An antibody Fv against a Rhizobium/Agrobacterium DUF982 protein

The surface covered by the binder was a largely helical patch, edged by loops, on a DUF982 domain-containing protein from the Rhizobium/Agrobacterium group. It mixed small and aliphatic side chains with polar and charged ones. The binder was an antibody Fv, made of heavy-chain and light-chain variable domains. Nothing described here was made or assayed; all structures and binding effects were predicted.

Target sequence: MTEIIRINLRTRWEDPVRVIAADERIDTIVGPGDALAFLVTRWRGLKGPSYKIARKSCQDALRGHVGTALSRAHFITACLDADILE

Starting design: VH: EVQLQQSGTVLARPGTSVKMSCKASGYTFTSYSIHWVKQRPGQGLEWIGSIYPRSGRTNYKQKFKGKAKLTAVTSASTAYMEVNSLTNEDSAVYYCTRLGVEEQSPYWGQGTLVTVSA VL: DIQMTQTTSSLSASLGDRVTIGCRASQDIYTILNWYQQKPDGAVRLLIYYSNNLQSGVPSRFSGSGSGTHFSLTISNLEQEDIGTYFCHQRVQYSITFGSGTKLEIK

Here is the predicted structure of the unmutated complex.
Amino acid sequence: MTEIIRINLRTRWEDPVRVIAADERIDTIVGPGDALAFLVTRWRGLKGPSYKIARKSCQDALRGHVGTALSRAHFITACLDADILE
Amino acid sequence: EVQLQQSGTVLARPGTSVKMSCKASGYTFTSYSIHWVKQRPGQGLEWIGSIYPRSGRTNYKQKFKGKAKLTAVTSASTAYMEVNSLTNEDSAVYYCTRLGVEEQSPYWGQGTLVTVSA
Amino acid sequence: DIQMTQTTSSLSASLGDRVTIGCRASQDIYTILNWYQQKPDGAVRLLIYYSNNLQSGVPSRFSGSGSGTHFSLTISNLEQEDIGTYFCHQRVQYSITFGSGTKLEIK
């Protein structure tokens, strides 16, 4: 059985999260879609428990299953553990 | 097995400095921050700051900026904390810890007792 | 900084009892709240992470609940080895803060 879920990739957090990219530039992550893209394609830290929770949380926020503020908190925790939070 | 072994008890006089160590084993030292925590006798835990050994990047609680200095020597898998200008308020047990959950379980050192007295 | 408050500083209970230890945050920390146990010898271990997840190797008589600003740790069927001090801990911000601790003693 395939579940069809509507996703709004333009969903934004009230406040963005600033992270340190590979070239030491500051990237601004504005919502759970942006965060998921960062976690999947640009993540260079360990993929430990906080990373896994953040990835699931951002997916769930896009699906409307959890609040977007929770996804932001989980993403911040993952970034802290990877030492990439500005 | 992950271990954080801390240096031994220090008896110090006011106005001096102490440098304590935290030697890590059983994991990739450069992949995790080391956090330092202060506990005065009969009191709770107070975060001092952290160091990320790969980069040397440090973060401090505001009250400890200039008071504590965190460093790491990656070739020796050892983190250090130096506390300067010692007063009686610095008498405490100081823990190093690698925070985490589940498969990246937290590990705490056994603590370093620092006693400052005239 | 987010302040973590544990209003009960010490608690005395009997073997086999069910005890509950509370923790409050000064602002919303969602479910990102951990519980630590410090044994009398100073050894510290994680019990509960993200409010209600049991850390591997911790007995199932430990459980946690809460979200937002109010959290609790429950120990059912209290055992002698549960003597120690229990701390809550948040990490939703750059700064890390701990609760003041609740010392658990056996009558």

Numbering runs sequentially along each chain, not by an antibody scheme, and residues without a heavy-chain or light-chain label belong to the target. At the start, the light chain lay over the helix running from Ala69 to Asp81 and reached Ile53 and Leu85. The heavy chain met Leu46, Pro49, Lys52 and the tail around Asp83. Each variant was built on, and compared with, the best design so far, called the incumbent.

1. Asparagine in place of heavy-chain Ser55, with lysine in place of heavy-chain Glu103, was strongly disfavored by the calculation. The serine had only grazed Asp83, whereas the glutamate had rested on Pro49 and formed a salt bridge with Lys52. The variant could not be placed reliably on the target. Repulsion between two lysines was a plausible cause, although the changes were not separated. The starting design remained the incumbent.

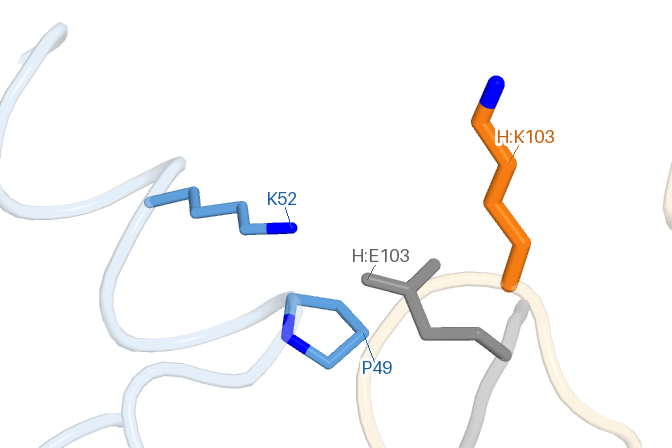
Lysine in place of heavy-chain Glu103 near Pro49 and Lys52, with the variant laid onto the earlier pose and the old side chain gray, the new one orange and target residues blue. In every panel, a dashed line is a polar contact in that particular model; some don't hold up in repeat predictions, and the text doesn't count them.

2. With asparagine in place of heavy-chain Tyr52 and tyrosine in place of heavy-chain Gly100, predicted binding was improved. In CDR-H2, the old tyrosine had simply leaned on Asp83; the asparagine kept that contact and added a hydrogen bond, as suits an amide beside a carboxylate. In CDR-H3, the glycine had made no lasting contact, while the new tyrosine reached Leu46 and Asp81. Either addition could have helped, and both were carried forward.

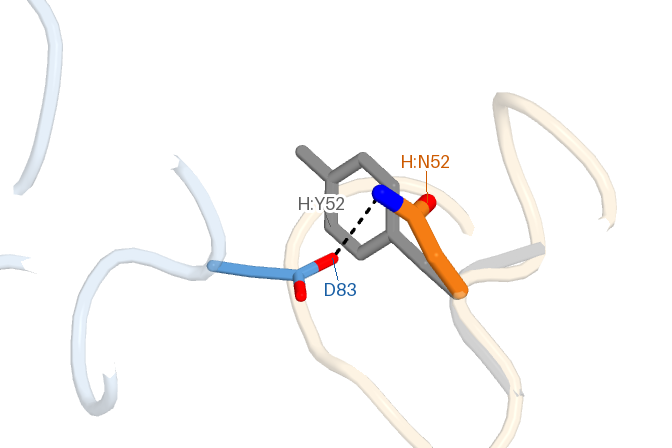
Asparagine in place of heavy-chain Tyr52 beside Asp83, with the old binder laid onto the new pose.

3. Alanine in place of heavy-chain Ser31 and tyrosine in place of heavy-chain Ser33 were together expected to reduce affinity. The first position stayed at the margin, brushing Asp83 instead of Ala82. At the second, the serine's hydrogen bond to Asp83 gave way to one from the tyrosine's backbone, along with packing against that aspartate. Further contacts appeared at Thr77 and Asp81, so the interface offered no clear explanation. Both serines stayed.

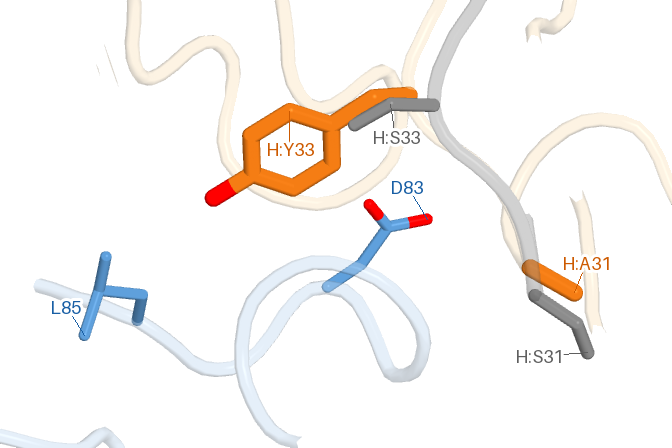
Tyrosine in place of heavy-chain Ser33 and alanine in place of heavy-chain Ser31, shown with Asp83 and Leu85.

4. The next variant had arginine in place of light-chain Tyr30 and glutamate in place of light-chain Tyr50, and predicted binding was sharply reduced. The first ring had covered Leu70 and Ala73, and the second Ser50, Ile53, His74 and Thr77. No trustworthy pose emerged without them. Charged groups are costly to strip of water and probably suited these largely uncharged patches poorly, though neither change could be blamed individually. The pair was discarded.

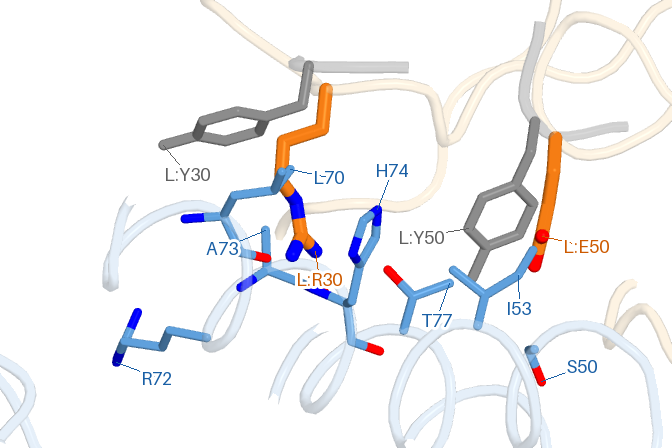
Glutamate in place of light-chain Tyr50 and arginine in place of light-chain Tyr30, laid onto the earlier pose near Ser50, Ile53, Leu70, Ala73, His74 and Thr77.

5. The calculation disfavored arginine in place of heavy-chain Leu99 combined with asparagine in place of light-chain Ile32. The leucine had stayed clear of the target, while the arginine formed a salt bridge with Asp81. The isoleucine had packed against Ala73, His74 and Thr77; the asparagine hydrogen-bonded to all three, reaching Ala73 at its backbone. Heavy-chain Arg57 and light-chain Thr31 also gained contacts. The new polar bonds may not have repaid the cost of desolvation and lost hydrophobic packing, and the incumbent stood.

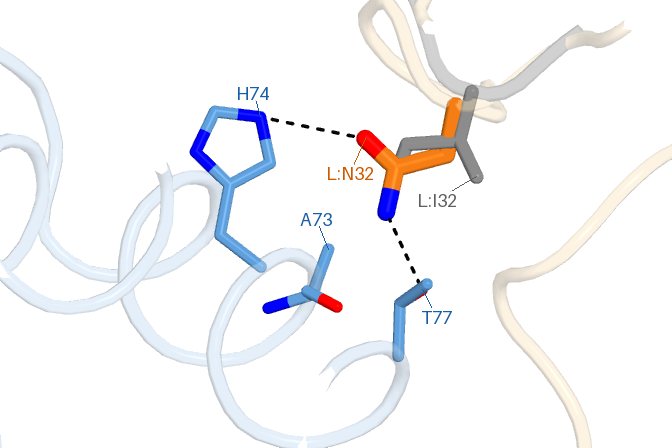
Asparagine in place of light-chain Ile32, facing Ala73, His74 and Thr77.

6. Asparagine in place of heavy-chain Ser33, phenylalanine in place of light-chain Tyr30 and valine in place of light-chain Ile32 were jointly expected to enhance affinity. The asparagine lay against Asp83 without the serine's hydrogen bond. The phenylalanine added Ala69 to the tyrosine's contacts with Leu70 and Ala73, an entirely nonpolar patch. The smaller valine kept only Thr77. Elsewhere, hydrogen bonds formed from heavy-chain Arg57 to the Asp83 backbone and from light-chain Thr31 to His74. Credit could not be divided, and all three changes entered the incumbent.

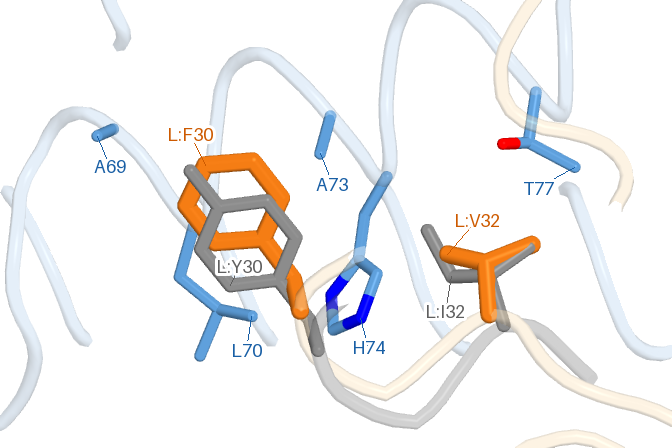
Phenylalanine in place of light-chain Tyr30 and valine in place of light-chain Ile32, along Ala69, Leu70, Ala73, His74 and Thr77.

7. For leucine in place of heavy-chain Tyr32 and tyrosine in place of light-chain Thr31, the prediction was a large loss of affinity. The original tyrosine had rested on Leu46, and the threonine had hydrogen-bonded to His74. The variant had no dependable pose, leaving its contacts unknown. Removing a ring at one site or crowding one into the other might have been responsible. Neither change was kept.

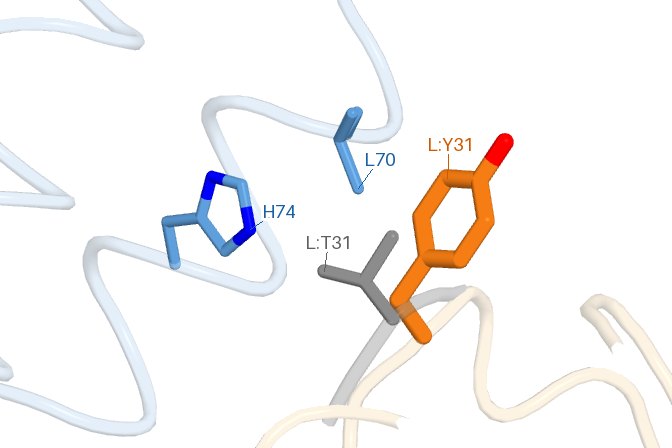
Tyrosine in place of light-chain Thr31, near Leu70 and His74.

8. Lysine in place of heavy-chain Ser31, with asparagine in place of light-chain Thr31, was favored by the calculation. The lysine only skimmed Leu46, against which the serine had packed. The asparagine preserved the threonine's hydrogen bond to His74, consistent with a site suited to a compact polar group. These contacts did not account for the gain. The variant became the incumbent.

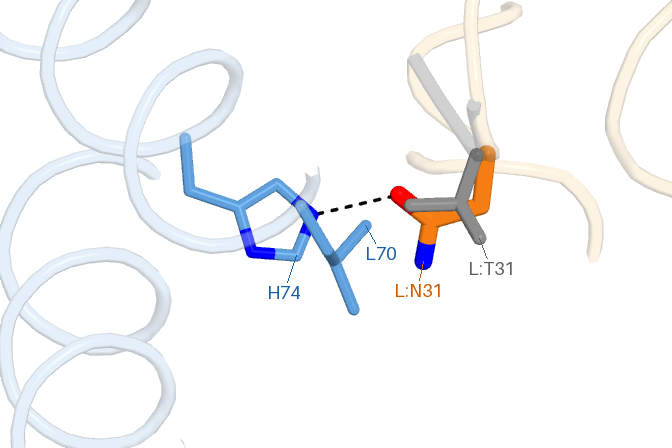
Asparagine in place of light-chain Thr31, near Leu70 and His74.

9. Histidine in place of light-chain Arg91 was expected to reduce affinity greatly. This CDR-L3 arginine had lain along Thr77 and Leu80 and formed a salt bridge with Asp81. Histidine, shorter and mostly neutral, kept the hydrogen bond from its backbone to Thr77 and the Leu80 contact, but lost the salt bridge and the Thr77 packing. Light-chain Asn31, Val32 and Tyr94 also lost contacts, although light-chain Phe30 gained a bond to His74. The arginine's reach and charge apparently steadied the surrounding interface, and it was retained.

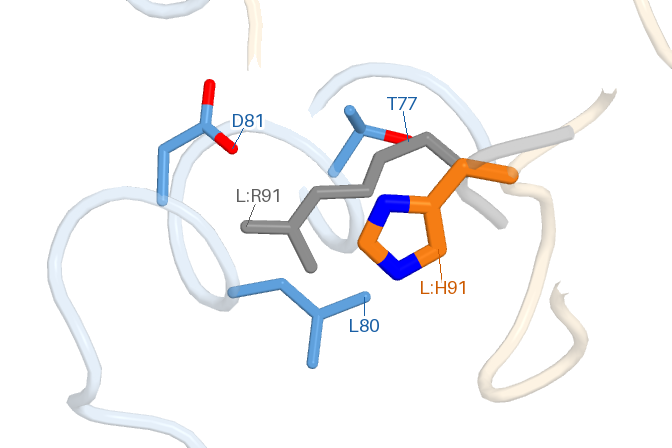
Histidine in place of light-chain Arg91, beside Thr77, Leu80 and Asp81.

10. With asparagine in place of light-chain Tyr50, predicted binding was much reduced. The CDR-L2 ring had bridged two helices, touching Ser50 and Ile53 on one and His74 on the other; the asparagine reached only Ile53. Heavy-chain Arg57 also lost its salt bridge and backbone bond to Asp83. A small amide seemed unable to fill the space, with effects felt across the interface. The incumbent was unchanged.

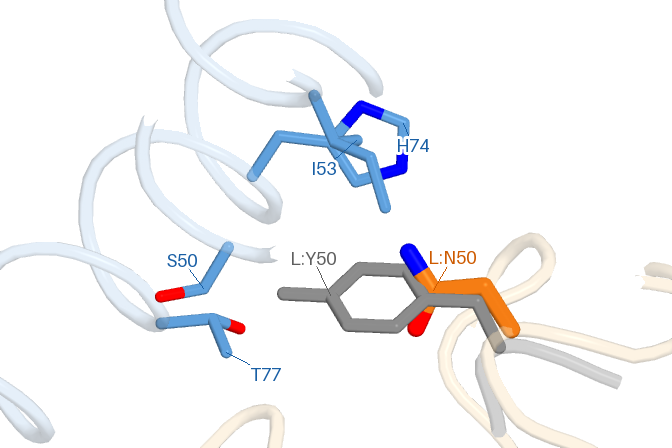
Asparagine in place of light-chain Tyr50, among Ser50, Ile53, His74 and Thr77.

11. Phenylalanine in place of light-chain Tyr50 left predicted binding essentially unchanged. It covered Ser50, Ile53 and His74 as before and added Thr77, while heavy-chain Glu103 regained its salt bridge with Lys52. Set beside the asparagine result, this suggested that the ring mattered and the hydroxyl was dispensable. With no clear gain, tyrosine stayed.

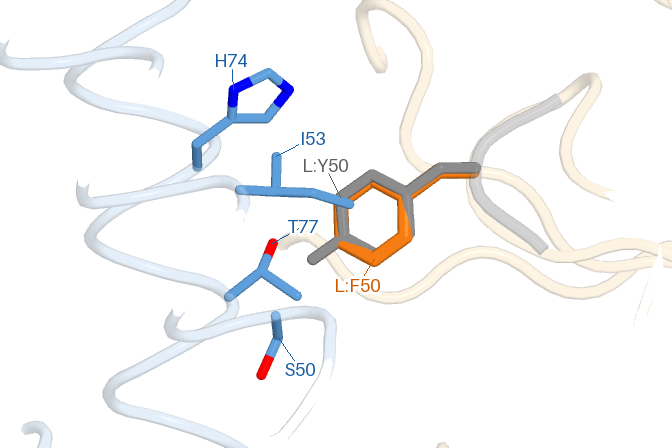
Phenylalanine in place of light-chain Tyr50, among Ser50, Ile53, His74 and Thr77.

12. Leucine in place of heavy-chain Asn59 and glutamine in place of heavy-chain Tyr100 made little difference to predicted affinity. The leucine gave up the asparagine's faint contact with Asp83, and the glutamine lay against Asp81 as the tyrosine had. That contact seemed not to require an aromatic ring, unless the two changes offset each other. Neither was adopted.

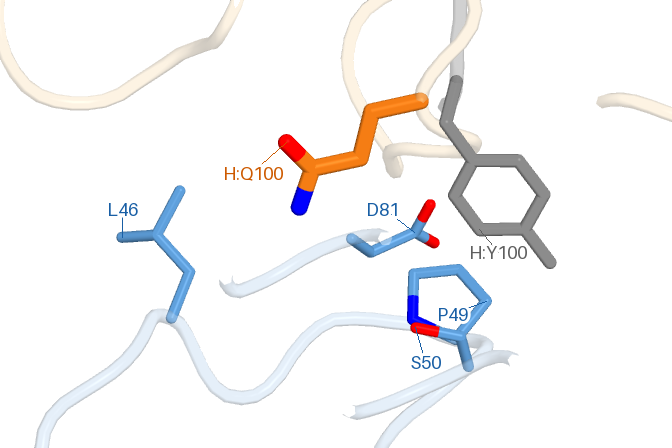
Glutamine in place of heavy-chain Tyr100, with Leu46, Pro49, Ser50 and Asp81.

13. A variant with asparagine in place of heavy-chain Arg57, arginine in place of heavy-chain Tyr100 and lysine in place of heavy-chain Glu102 was heavily disfavored by the calculation. The original arginine had formed a salt bridge with Asp83 and bonded to the backbones of Asp83 and Leu85; the asparagine merely touched Glu86. The new arginine hardly reached Leu46 or Asp81, where the tyrosine had packed on the latter. The lysine met Arg44, whereas the glutamate had brushed Pro49. The pose shifted, and light-chain Tyr50 and Tyr94 lost contacts. Both the missing bonds and the added positive charge in CDR-H3 were plausible causes. The incumbent stood.

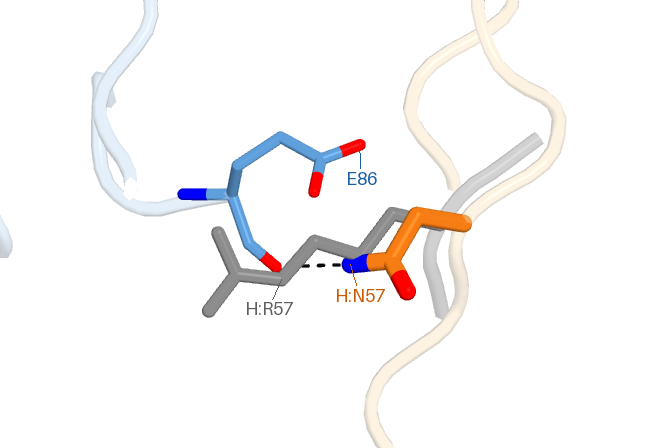
Asparagine in place of heavy-chain Arg57 beside Glu86, with the old binder laid onto the new pose.

14. Valine in place of light-chain Phe30 was expected to reduce affinity. It still touched Leu70 and Ala73 but fell short of Ala69. Since both side chains are nonpolar, the loss probably reflected size and shape: a broad ring can cover more of a helix face lined with small residues. Phenylalanine was kept.

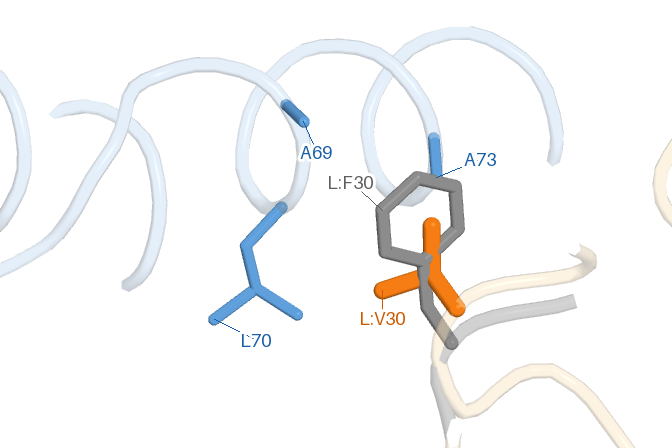
Valine in place of light-chain Phe30, over Ala69, Leu70 and Ala73.

15. The calculation favored aspartate in place of heavy-chain Glu102. Both acids made only glancing contact with Pro49. However, heavy-chain Tyr100 now packed against Gly48, while heavy-chain Asn33 eased away from Asp83. The shorter side chain may have let CDR-H3 settle closer to the target loop, an indirect benefit at constant charge. This variant became the incumbent.

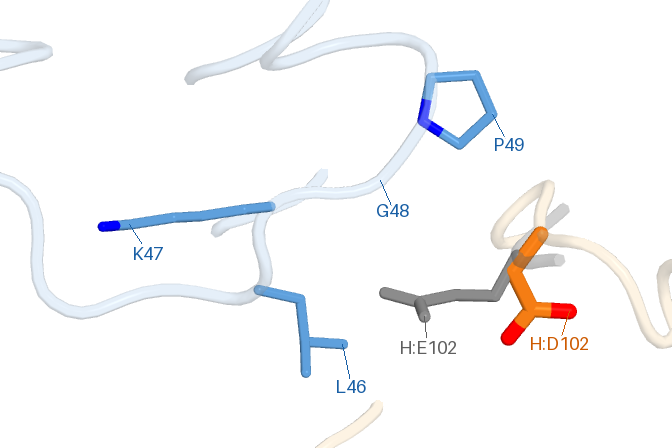
Aspartate in place of heavy-chain Glu102, near Leu46, Lys47, Gly48 and Pro49.

16. Isoleucine in place of light-chain Val32, a return to the starting residue, left predicted binding about level. The longer side chain added Ala73 and His74 to the valine's contact with Thr77, and light-chain Tyr49 reached Pro49. Either branched hydrophobic residue apparently sufficed, so valine remained.

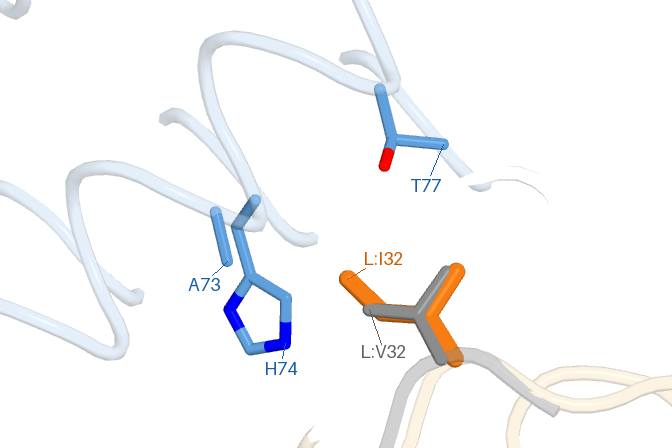
Isoleucine in place of light-chain Val32, facing Ala73, His74 and Thr77.

17. With serine in place of heavy-chain Asn33, tyrosine in place of heavy-chain Asn52 and glutamate in place of light-chain Tyr94, predicted binding was effectively unchanged. The serine shed faint contacts with Leu80, Asp81 and Asp83. The restored tyrosine touched Asp83 without the asparagine's hydrogen bond. The glutamate kept Leu80 but lost both the packing and the backbone bond at Leu85. These interactions were perhaps dispensable, or their loss was offset in ways the contacts did not reveal. None of the changes was carried forward.

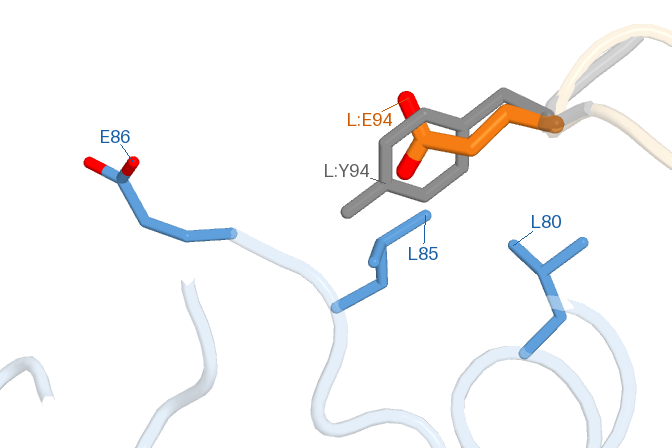
Glutamate in place of light-chain Tyr94, near Leu80, Leu85 and Glu86.

18. Threonine in place of light-chain Gln93 was neither favored nor disfavored by the calculation. Each only brushed Leu80, which suggested a peripheral position with little to gain or lose. Glutamine stayed.

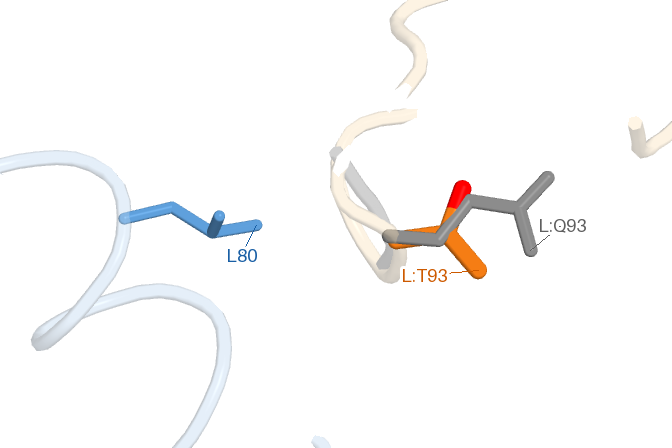
Threonine in place of light-chain Gln93, beside Leu80.

The best design overall was variant 15, which had a confidently modelled interface and was predicted to bind far better than the start. It carried heavy-chain Lys31, Asn33, Asn52, Tyr100 and Asp102, with light-chain Phe30, Asn31 and Val32.

Final design: VH: EVQLQQSGTVLARPGTSVKMSCKASGYTFTKYNIHWVKQRPGQGLEWIGSINPRSGRTNYKQKFKGKAKLTAVTSASTAYMEVNSLTNEDSAVYYCTRLYVDEQSPYWGQGTLVTVSA VL: DIQMTQTTSSLSASLGDRVTIGCRASQDIFNVLNWYQQKPDGAVRLLIYYSNNLQSGVPSRFSGSGSGTHFSLTISNLEQEDIGTYFCHQRVQYSITFGSGTKLEIK

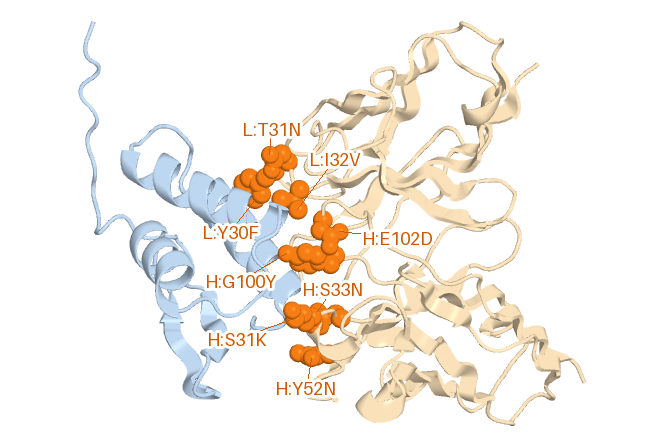
The whole final complex, with the target pale blue, the binder pale orange and side chains that differ from the start as orange spheres.

The predictions most clearly favored three light-chain features: an aromatic ring at position 30 over Ala69, Leu70 and Ala73; tyrosine or phenylalanine at 50, spanning Ser50, Ile53 and His74; and arginine at 91, paired with Asp81. Nearby, they accepted valine or isoleucine at light-chain 32 against Thr77, and a compact hydrogen-bonding residue at light-chain 31 facing His74.

In the heavy chain, they favored aspartate over glutamate at 102. With less certainty, because the changes came in groups, they supported arginine at 57 for Asp83, tyrosine at 32 on Leu46, and tyrosine or glutamine at 100 against Asp81. Heavy-chain 33, 52 and 59 and light-chain 93 and 94 appeared more tolerant.

The predictions argued against shrinking the rings at light-chain 30 and 50 or giving up the salt bridge at light-chain 91. More tentatively, they warned against charged or polar replacements on the nonpolar patches, a bulky ring at light-chain 31, and added positive charge in CDR-H3.